# A helical minibinder against a DUF427 domain

A tryptophan in one of the target's loops was the most distinctive residue of this site, offering a broad aromatic surface right beside a small, polar serine. The target was a DUF427 domain-containing protein, and the binder was a helical miniprotein of 84 residues. Every structure and binding outcome described here was computed, not measured.

Target sequence: MSRLIRVTLNDTLIAESNQTKSIEGNYYFPPDSIVKEHYVSSDTISHCSWKGKANYYTICGEKDVAWYYSDPLEKAKDIKGYVAFYKGKVDIEETAATS

Starting binder sequence: LKEILEYLEELLEEAKNGDEEAFEELEYLMSIFFELIKDDKEMMELYFEFRMRFFEAAKENNYKMSDGDYENFLYYYNRYYKNQ

In silico complex, binder last:
Amino acid sequence: MSRLIRVTLNDTLIAESNQTKSIEGNYYFPPDSIVKEHYVSSDTISHCSWKGKANYYTICGEKDVAWYYSDPLEKAKDIKGYVAFYKGKVDIEETAATS
Amino acid sequence: LKEILEYLEELLEEAKNGDEEAFEELEYLMSIFFELIKDDKEMMELYFEFRMRFFEAAKENNYKMSDGDYENFLYYYNRYYKNQ
């Protein structure tokens, strides 16, 4: 049973999906489940040894609120383009999925 | 599970001695270990303490790691382990 996960930033919906993937307690949202009009690419990058290079988004004017892997390494290929959010910068709500 | 923790501890000692491959293996194995124990409160407490030591060792050795994973871990750790 998949749960519906909603992400808001200052009461603005920025992502919603029942098809998220979880890695170390972080929800990774499919690229088609984000409200793209609020997202702006950031020049910030980081690296994970098994996931690869992370790129970042500025959302609703808040810098580097989310990250994604556009070309992940082999072990993380199933989250290509998926977006994860900083738990301290957004509000994440889980609801039970309807059957 | 204690055998897995012992292996992780051995890898951490190698990483503290400057073994970059040990840091890389730890990042992956910690992610797998989390999925195995995430519903076990006692094991999660050990995991959090281990992960803090991992981060400290990485900082001391200039090992670059995922920024988002670190910040979300700190957010959760502070909420879960915050003492009065």

In the starting model, the binder's helix 2 lay against that tryptophan, target W50, and its neighbor S49. Helix 3 reached target E24, the following loop met target H47, and helix 4 ran past target N26 and the stretch from F85 to G88. Each trial altered the best design so far, called the parent sequence, and was judged against it.

## The loop before helix 4 and the surroundings of target E24

In trial 1, S66N was predicted to make the binder bind much more tightly. The serine, in the loop before helix 4, had formed a backbone-to-backbone hydrogen bond with target H47. Asparagine kept that bond, added hydrogen bonds to target Y56 and Y69, and packed against target W67. Its longer side chain, ending in an amide, probably reached tyrosine hydroxyls that serine could not. Elsewhere, binder F34 lost contact with target G25, and binder D69 no longer sat close to the like charge of target E24. The variant became the parent sequence.

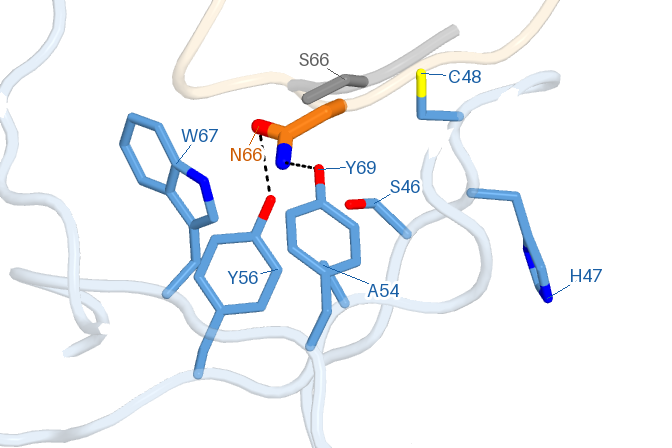
S66N is shown near target H47, Y56, W67 and Y69, with the old side chain in gray, the new one in orange and target residues in blue. Throughout, dashed lines are the polar contacts of just the one model drawn; a bond that most other predictions lack is treated as absent in the text.

Trial 2 combined N66L with D69A and was predicted to be severely damaging, leaving no reliable placement of the binder on the target. Leucine is about the size of asparagine but cannot hydrogen-bond to the tyrosines through its side chain. Alanine, early in helix 4, removed a carboxylate that had made a hydrogen bond to target N26 and a salt bridge with target K51. Either loss could have been responsible, and neither change was kept.

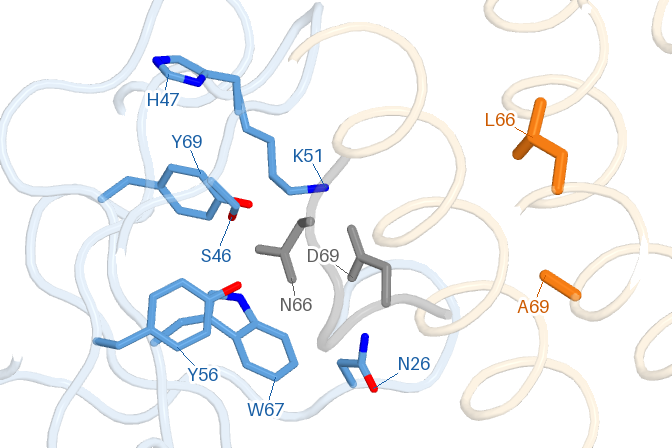
N66L and D69A are laid onto the earlier design's pose, near target N26, H47, K51, Y56, W67 and Y69.

F34V and E71D, paired in trial 3, were predicted to destabilize the complex greatly. In helix 2, the phenylalanine had rested against target E24, whereas the smaller valine made no lasting contact. In helix 4, aspartate still packed on target Y86, as glutamate had. Binder Y47 also lost its hydrogen bond to target E24, and binder D69 was again close to that acid. A poorer environment for target E24 was a plausible cause, although the two changes were not separated.

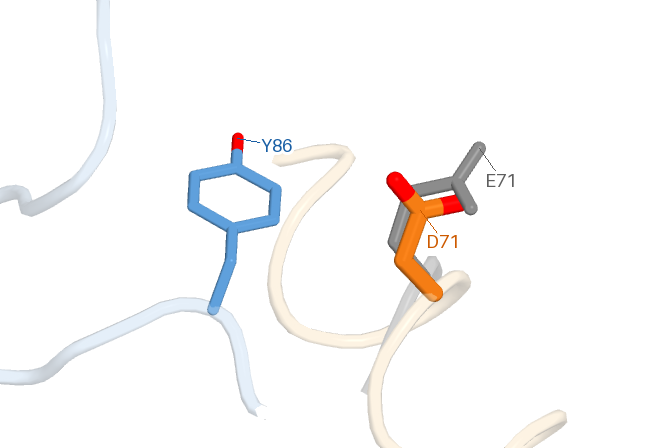
E71D is shown beside target Y86.

With R51K in trial 4, the binder was predicted to bind more tightly. This helix 3 arginine had formed a salt bridge with target E24 in the starting model, but in the parent sequence it only packed against that residue. Lysine restored the salt bridge. The charge was the same, so the gain probably came from how the shorter, flexible side chain placed it near the carboxylate. The parent sequence now carried S66N and R51K.

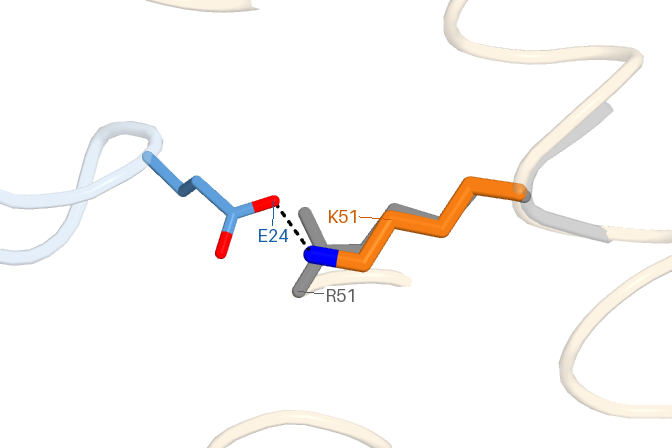
R51K is shown beside target E24.

Trial 5 made the reverse change N66S, and the predicted binding was much weaker. Serine only grazed target S46, H47 and Y56, giving up the asparagine's hydrogen bonds and its packing on target W67. Binder D69 again approached target E24, and binder E27 lost its bond to the backbone of target S49. The asparagine thus appeared to matter with either lysine or arginine at binder position 51, and it stayed.

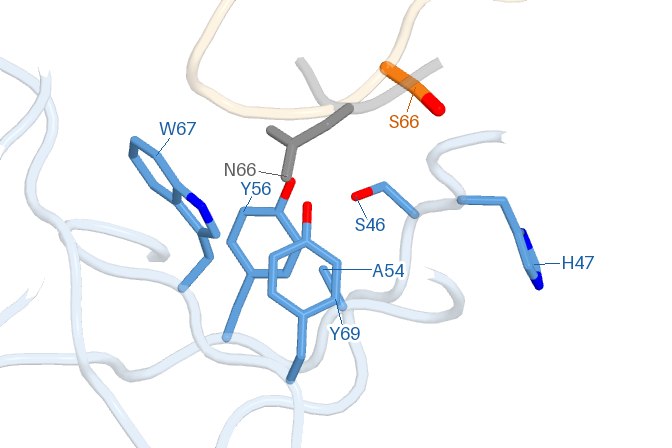
N66S is shown near target S46, H47, Y56, W67 and Y69.

## The tryptophan loop, helix 1 and the start of helix 4

Trial 6 introduced E27L and M30N, both in helix 2, and was predicted to be strongly damaging. Binder E27 had packed on target C48 and hydrogen-bonded to the side chain and backbone of target S49, with a further backbone hydrogen bond involving target W50. Leucine merely packed on target S49 and W50. Binder position 30 only brushed target E24, whether it held methionine or asparagine. New contacts appeared, including binder F23 on target S49, but binder E24, S31 and Y47 each lost an interaction. The missing hydrogen bonds at position 27 offered the readiest explanation, though M30N may have contributed.

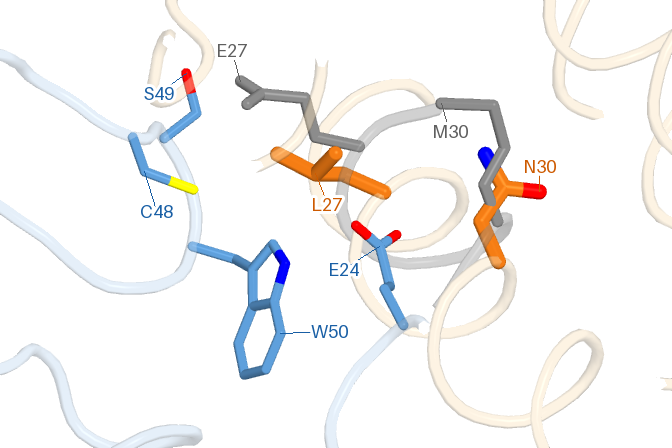
E27L and M30N are shown near target E24, C48, S49 and W50.

E9R, in trial 7, was predicted to be tolerated, with essentially no change in binding. Neither residue at this helix 1 position made a persistent contact with the target, which probably explained why even a charge reversal mattered so little. It was not carried forward.

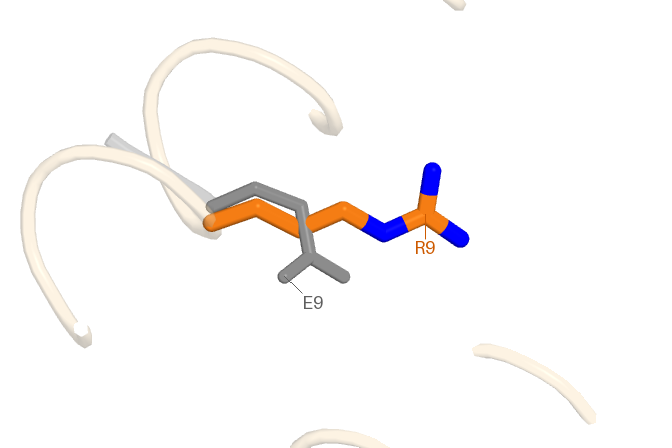
E9R is shown with no target residue close enough to be drawn.

For G68I with D69N in trial 8, the prediction was a sharp destabilization of the complex. Near the start of helix 4, the glycine had made a backbone hydrogen bond with target Y86, and isoleucine replaced it with packing on target W67 and Y86. Asparagine at position 69 lost the links to target N26 and K51 and lay only loosely against target E24. Binder E35 and N72 found new hydrogen bonds, but binder E24 and E27 each lost one to target S49, and binder N66 lost its backbone bond with target H47. This trial alone could not apportion the blame.

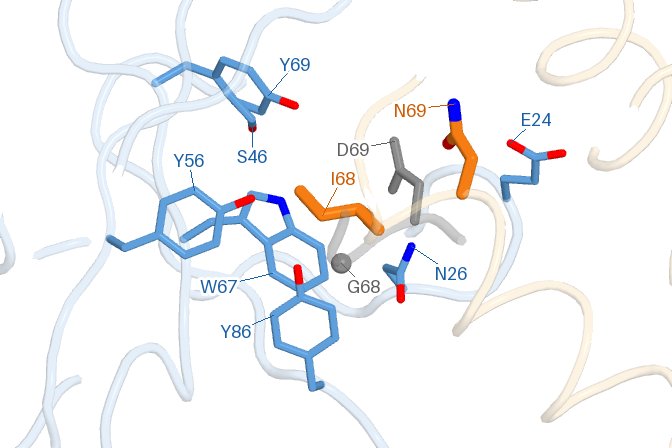
G68I and D69N are shown near target E24, N26, Y56, W67, Y69 and Y86.

Trial 9 tested G68I alone, which was also predicted to bind far more weakly. Isoleucine packed against target Y56, W67 and Y86, again without the glycine's backbone hydrogen bond. Over in helix 2, binder E24 and E27 lost backbone bonds with the tryptophan loop. A branched side chain probably held helix 4 away from the aromatic surface and shifted the whole binder. G68I was therefore sufficient for a large predicted loss, leaving the separate effect of D69N unknown.

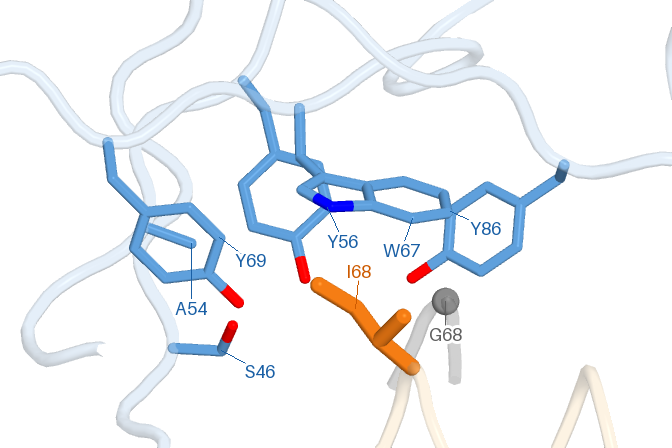
G68I is shown near target Y56, W67, Y69 and Y86.

In trial 10, E27D was predicted to weaken binding. Aspartate kept a hydrogen bond to target S49 and packed on W50, but it lost the glutamate's backbone interactions and its contact with target C48. It also sat near the like charge of target E24. Binder K64 and M65 gained contacts with target H47, while binder N66 exchanged its bond to target Y56 for one to S46. Keeping the charge was apparently not enough without the reach of glutamate.

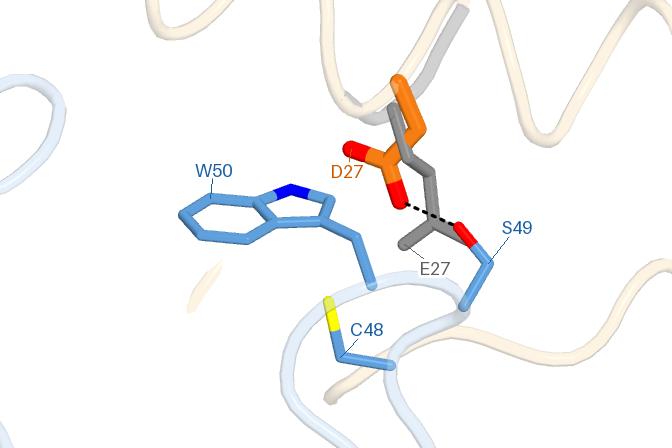
E27D is shown near target C48, S49 and W50.

Trial 11 paired E27Y with F34M and was predicted to be highly damaging. Tyrosine packed on target C48 and W50 but reproduced none of the glutamate's hydrogen bonds, while methionine preserved the phenylalanine's contact with target E24. Binder F23 and K64 picked up contacts, yet binder E24 lost its backbone bond with target S49 and binder N66 its bond to target Y56. The share due to F34M was unresolved. Still, every replacement of E27 had thinned the hydrogen bonding to this loop, suggesting that packing was a poor substitute.

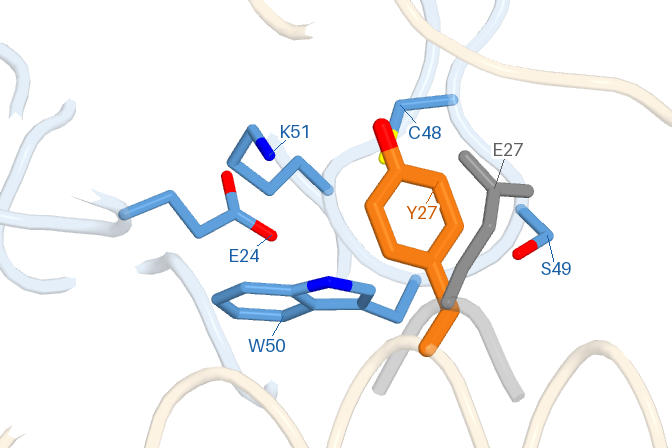
E27Y is shown near target E24, C48, S49, W50 and K51.

## Helix 4 and the flank of helix 2

Y75F left the predicted binding about the same in trial 12. Phenylalanine packed on target K87 and G88 just as tyrosine had, so the ring seemed to supply this helix 4 contact without needing the hydroxyl. The parent sequence kept its tyrosine.

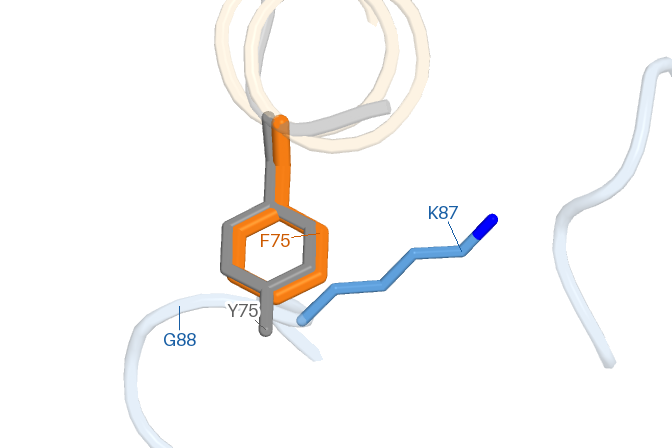
Y75F is shown beside target K87 and G88.

In trial 13, D67S was predicted to destabilize the complex markedly. Serine retained the aspartate's hydrogen bond to target Y86, so the contacts did not explain the loss. Negative charge is generally favorable at the beginning of a helix, and its removal from the start of helix 4 may have played a part.

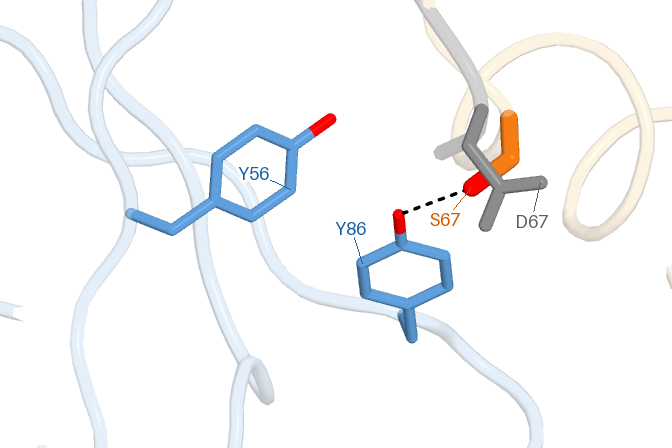
D67S is shown near target Y56 and Y86.

D67K, in trial 14, was likewise predicted to bind much more weakly. Lysine made only glancing contact with target Y56 and Y86, and the hydrogen bond to Y86 disappeared, although binder N66 gained one to target S46. Since serine had fared badly even with the Y86 bond intact, the missing carboxylate was the more likely common cause.

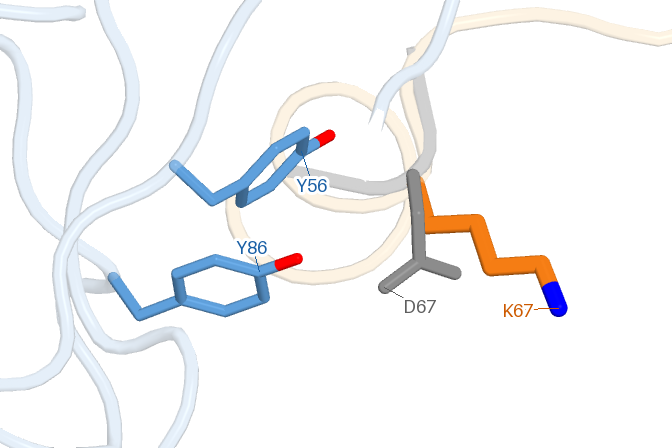
D67K is shown near target Y56 and Y86.

Trial 15 made the binder changes E24Q and Y28H in helix 2, and weaker binding was predicted. Glutamine kept the packing and backbone hydrogen bond with target S49, and histidine still lay against target W50 and K75. The unchanged contacts left the result unexplained. A smaller ring or the loss of a negative charge might have mattered, but neither change was tested alone.

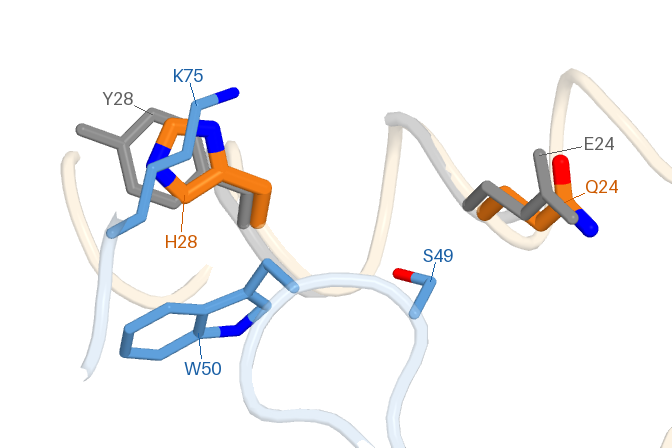
The binder changes Y28H and E24Q are shown near target S49, W50 and K75.

N72K was predicted to be severely damaging in trial 16, and the model offered no dependable binding arrangement. From the middle of helix 4, the asparagine had hydrogen-bonded to target N26 and to the backbone of target F85 and K87, while packing against N26, Y86 and K87. A compact amide can both donate and accept hydrogen bonds. Lysine's side chain is longer, can only donate, and would bring a positive charge near target K87, so it probably could not fill this role.

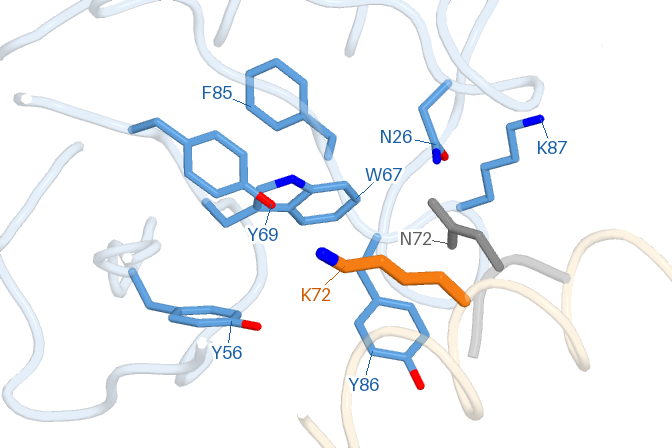
N72K is shown near target N26, F85, Y86 and K87.

For E71R in trial 17, the complex was predicted to be much less stable. Arginine still packed on target Y86, but binder N66 lost its bonds to target H47 and Y56 and its packing on W67. Binder G68 gained a backbone bond with target Y56, and binder D69 was once more near target E24. The larger, oppositely charged residue may have shifted the start of helix 4 and its preceding loop, with the cost appearing away from the changed position.

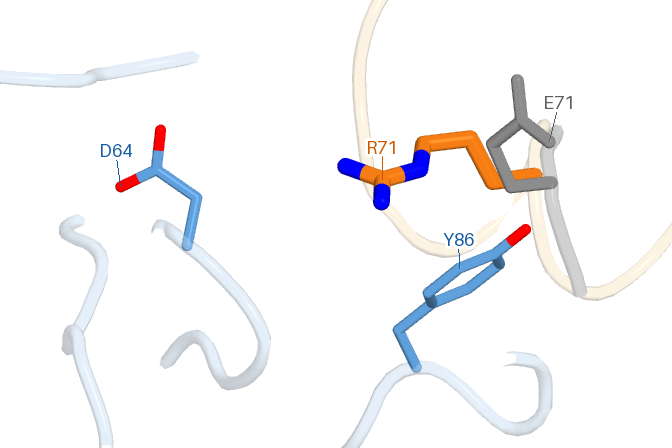
E71R is shown near target D64 and Y86.

Trial 18 combined Y76M with K82A and was predicted to be advantageous. Both lay in helix 4, where neither original residue had kept a steady contact with the target. Methionine packed on target G25 and K87, while alanine remained out of contact. A flexible, nonpolar chain suits the bare backbone of a glycine and the aliphatic stem of a lysine. That packing was a plausible source of the gain, but an effect of K82A could not be excluded. Both changes were carried forward.

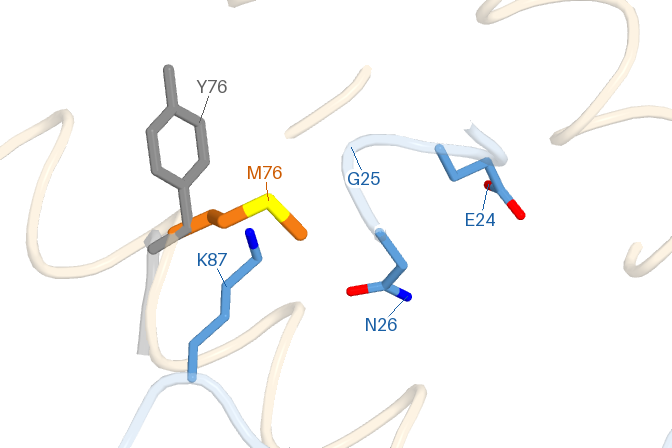
Y76M is shown near target E24, G25, N26 and K87.

## The whole interface

The best design overall carried R51K, S66N, Y76M and K82A. It was predicted to bind much more tightly than the starting binder, and its interface was modelled with confidence.

Final binder sequence: LKEILEYLEELLEEAKNGDEEAFEELEYLMSIFFELIKDDKEMMELYFEFKMRFFEAAKENNYKMNDGDYENFLYMYNRYYANQ

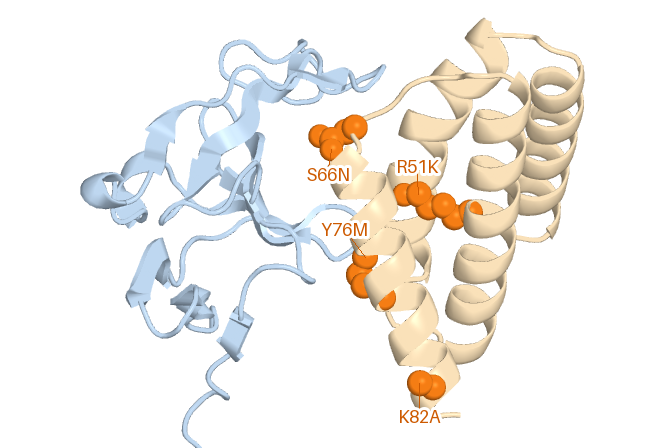
The final complex is shown with the target in pale blue, the binder in pale orange and the side chains that differ from the start as orange spheres.

The predictions favored precisely placed polar groups against this target. Binder position 66 called for asparagine to reach target Y56 and Y69, and position 72 for asparagine to link target N26 with the backbone of F85 and K87. Between them, the models preferred aspartate at 67, glycine at 68 and glutamate at 71, all against target Y86. Binder D69 paired with target N26 and K51, though it was never changed alone.

At the tryptophan loop, the predictions favored a full-length glutamate at binder position 27, flanked by binder E24 and Y28. Target E24 was best served by a lysine at binder position 51, with binder F34 and Y47 alongside. Either tyrosine or phenylalanine at binder position 75 suited target K87 and G88, and methionine at 76 extended the packing, although it was tested only with K82A.

The changes to avoid, according to these predictions, were bulk at binder position 68, loss of the acid at 67, positive charge at 71 or 72, and shorter or nonpolar replacements at 27 and 66. Added packing did not make up for lost hydrogen bonds in the variants that traded one for the other.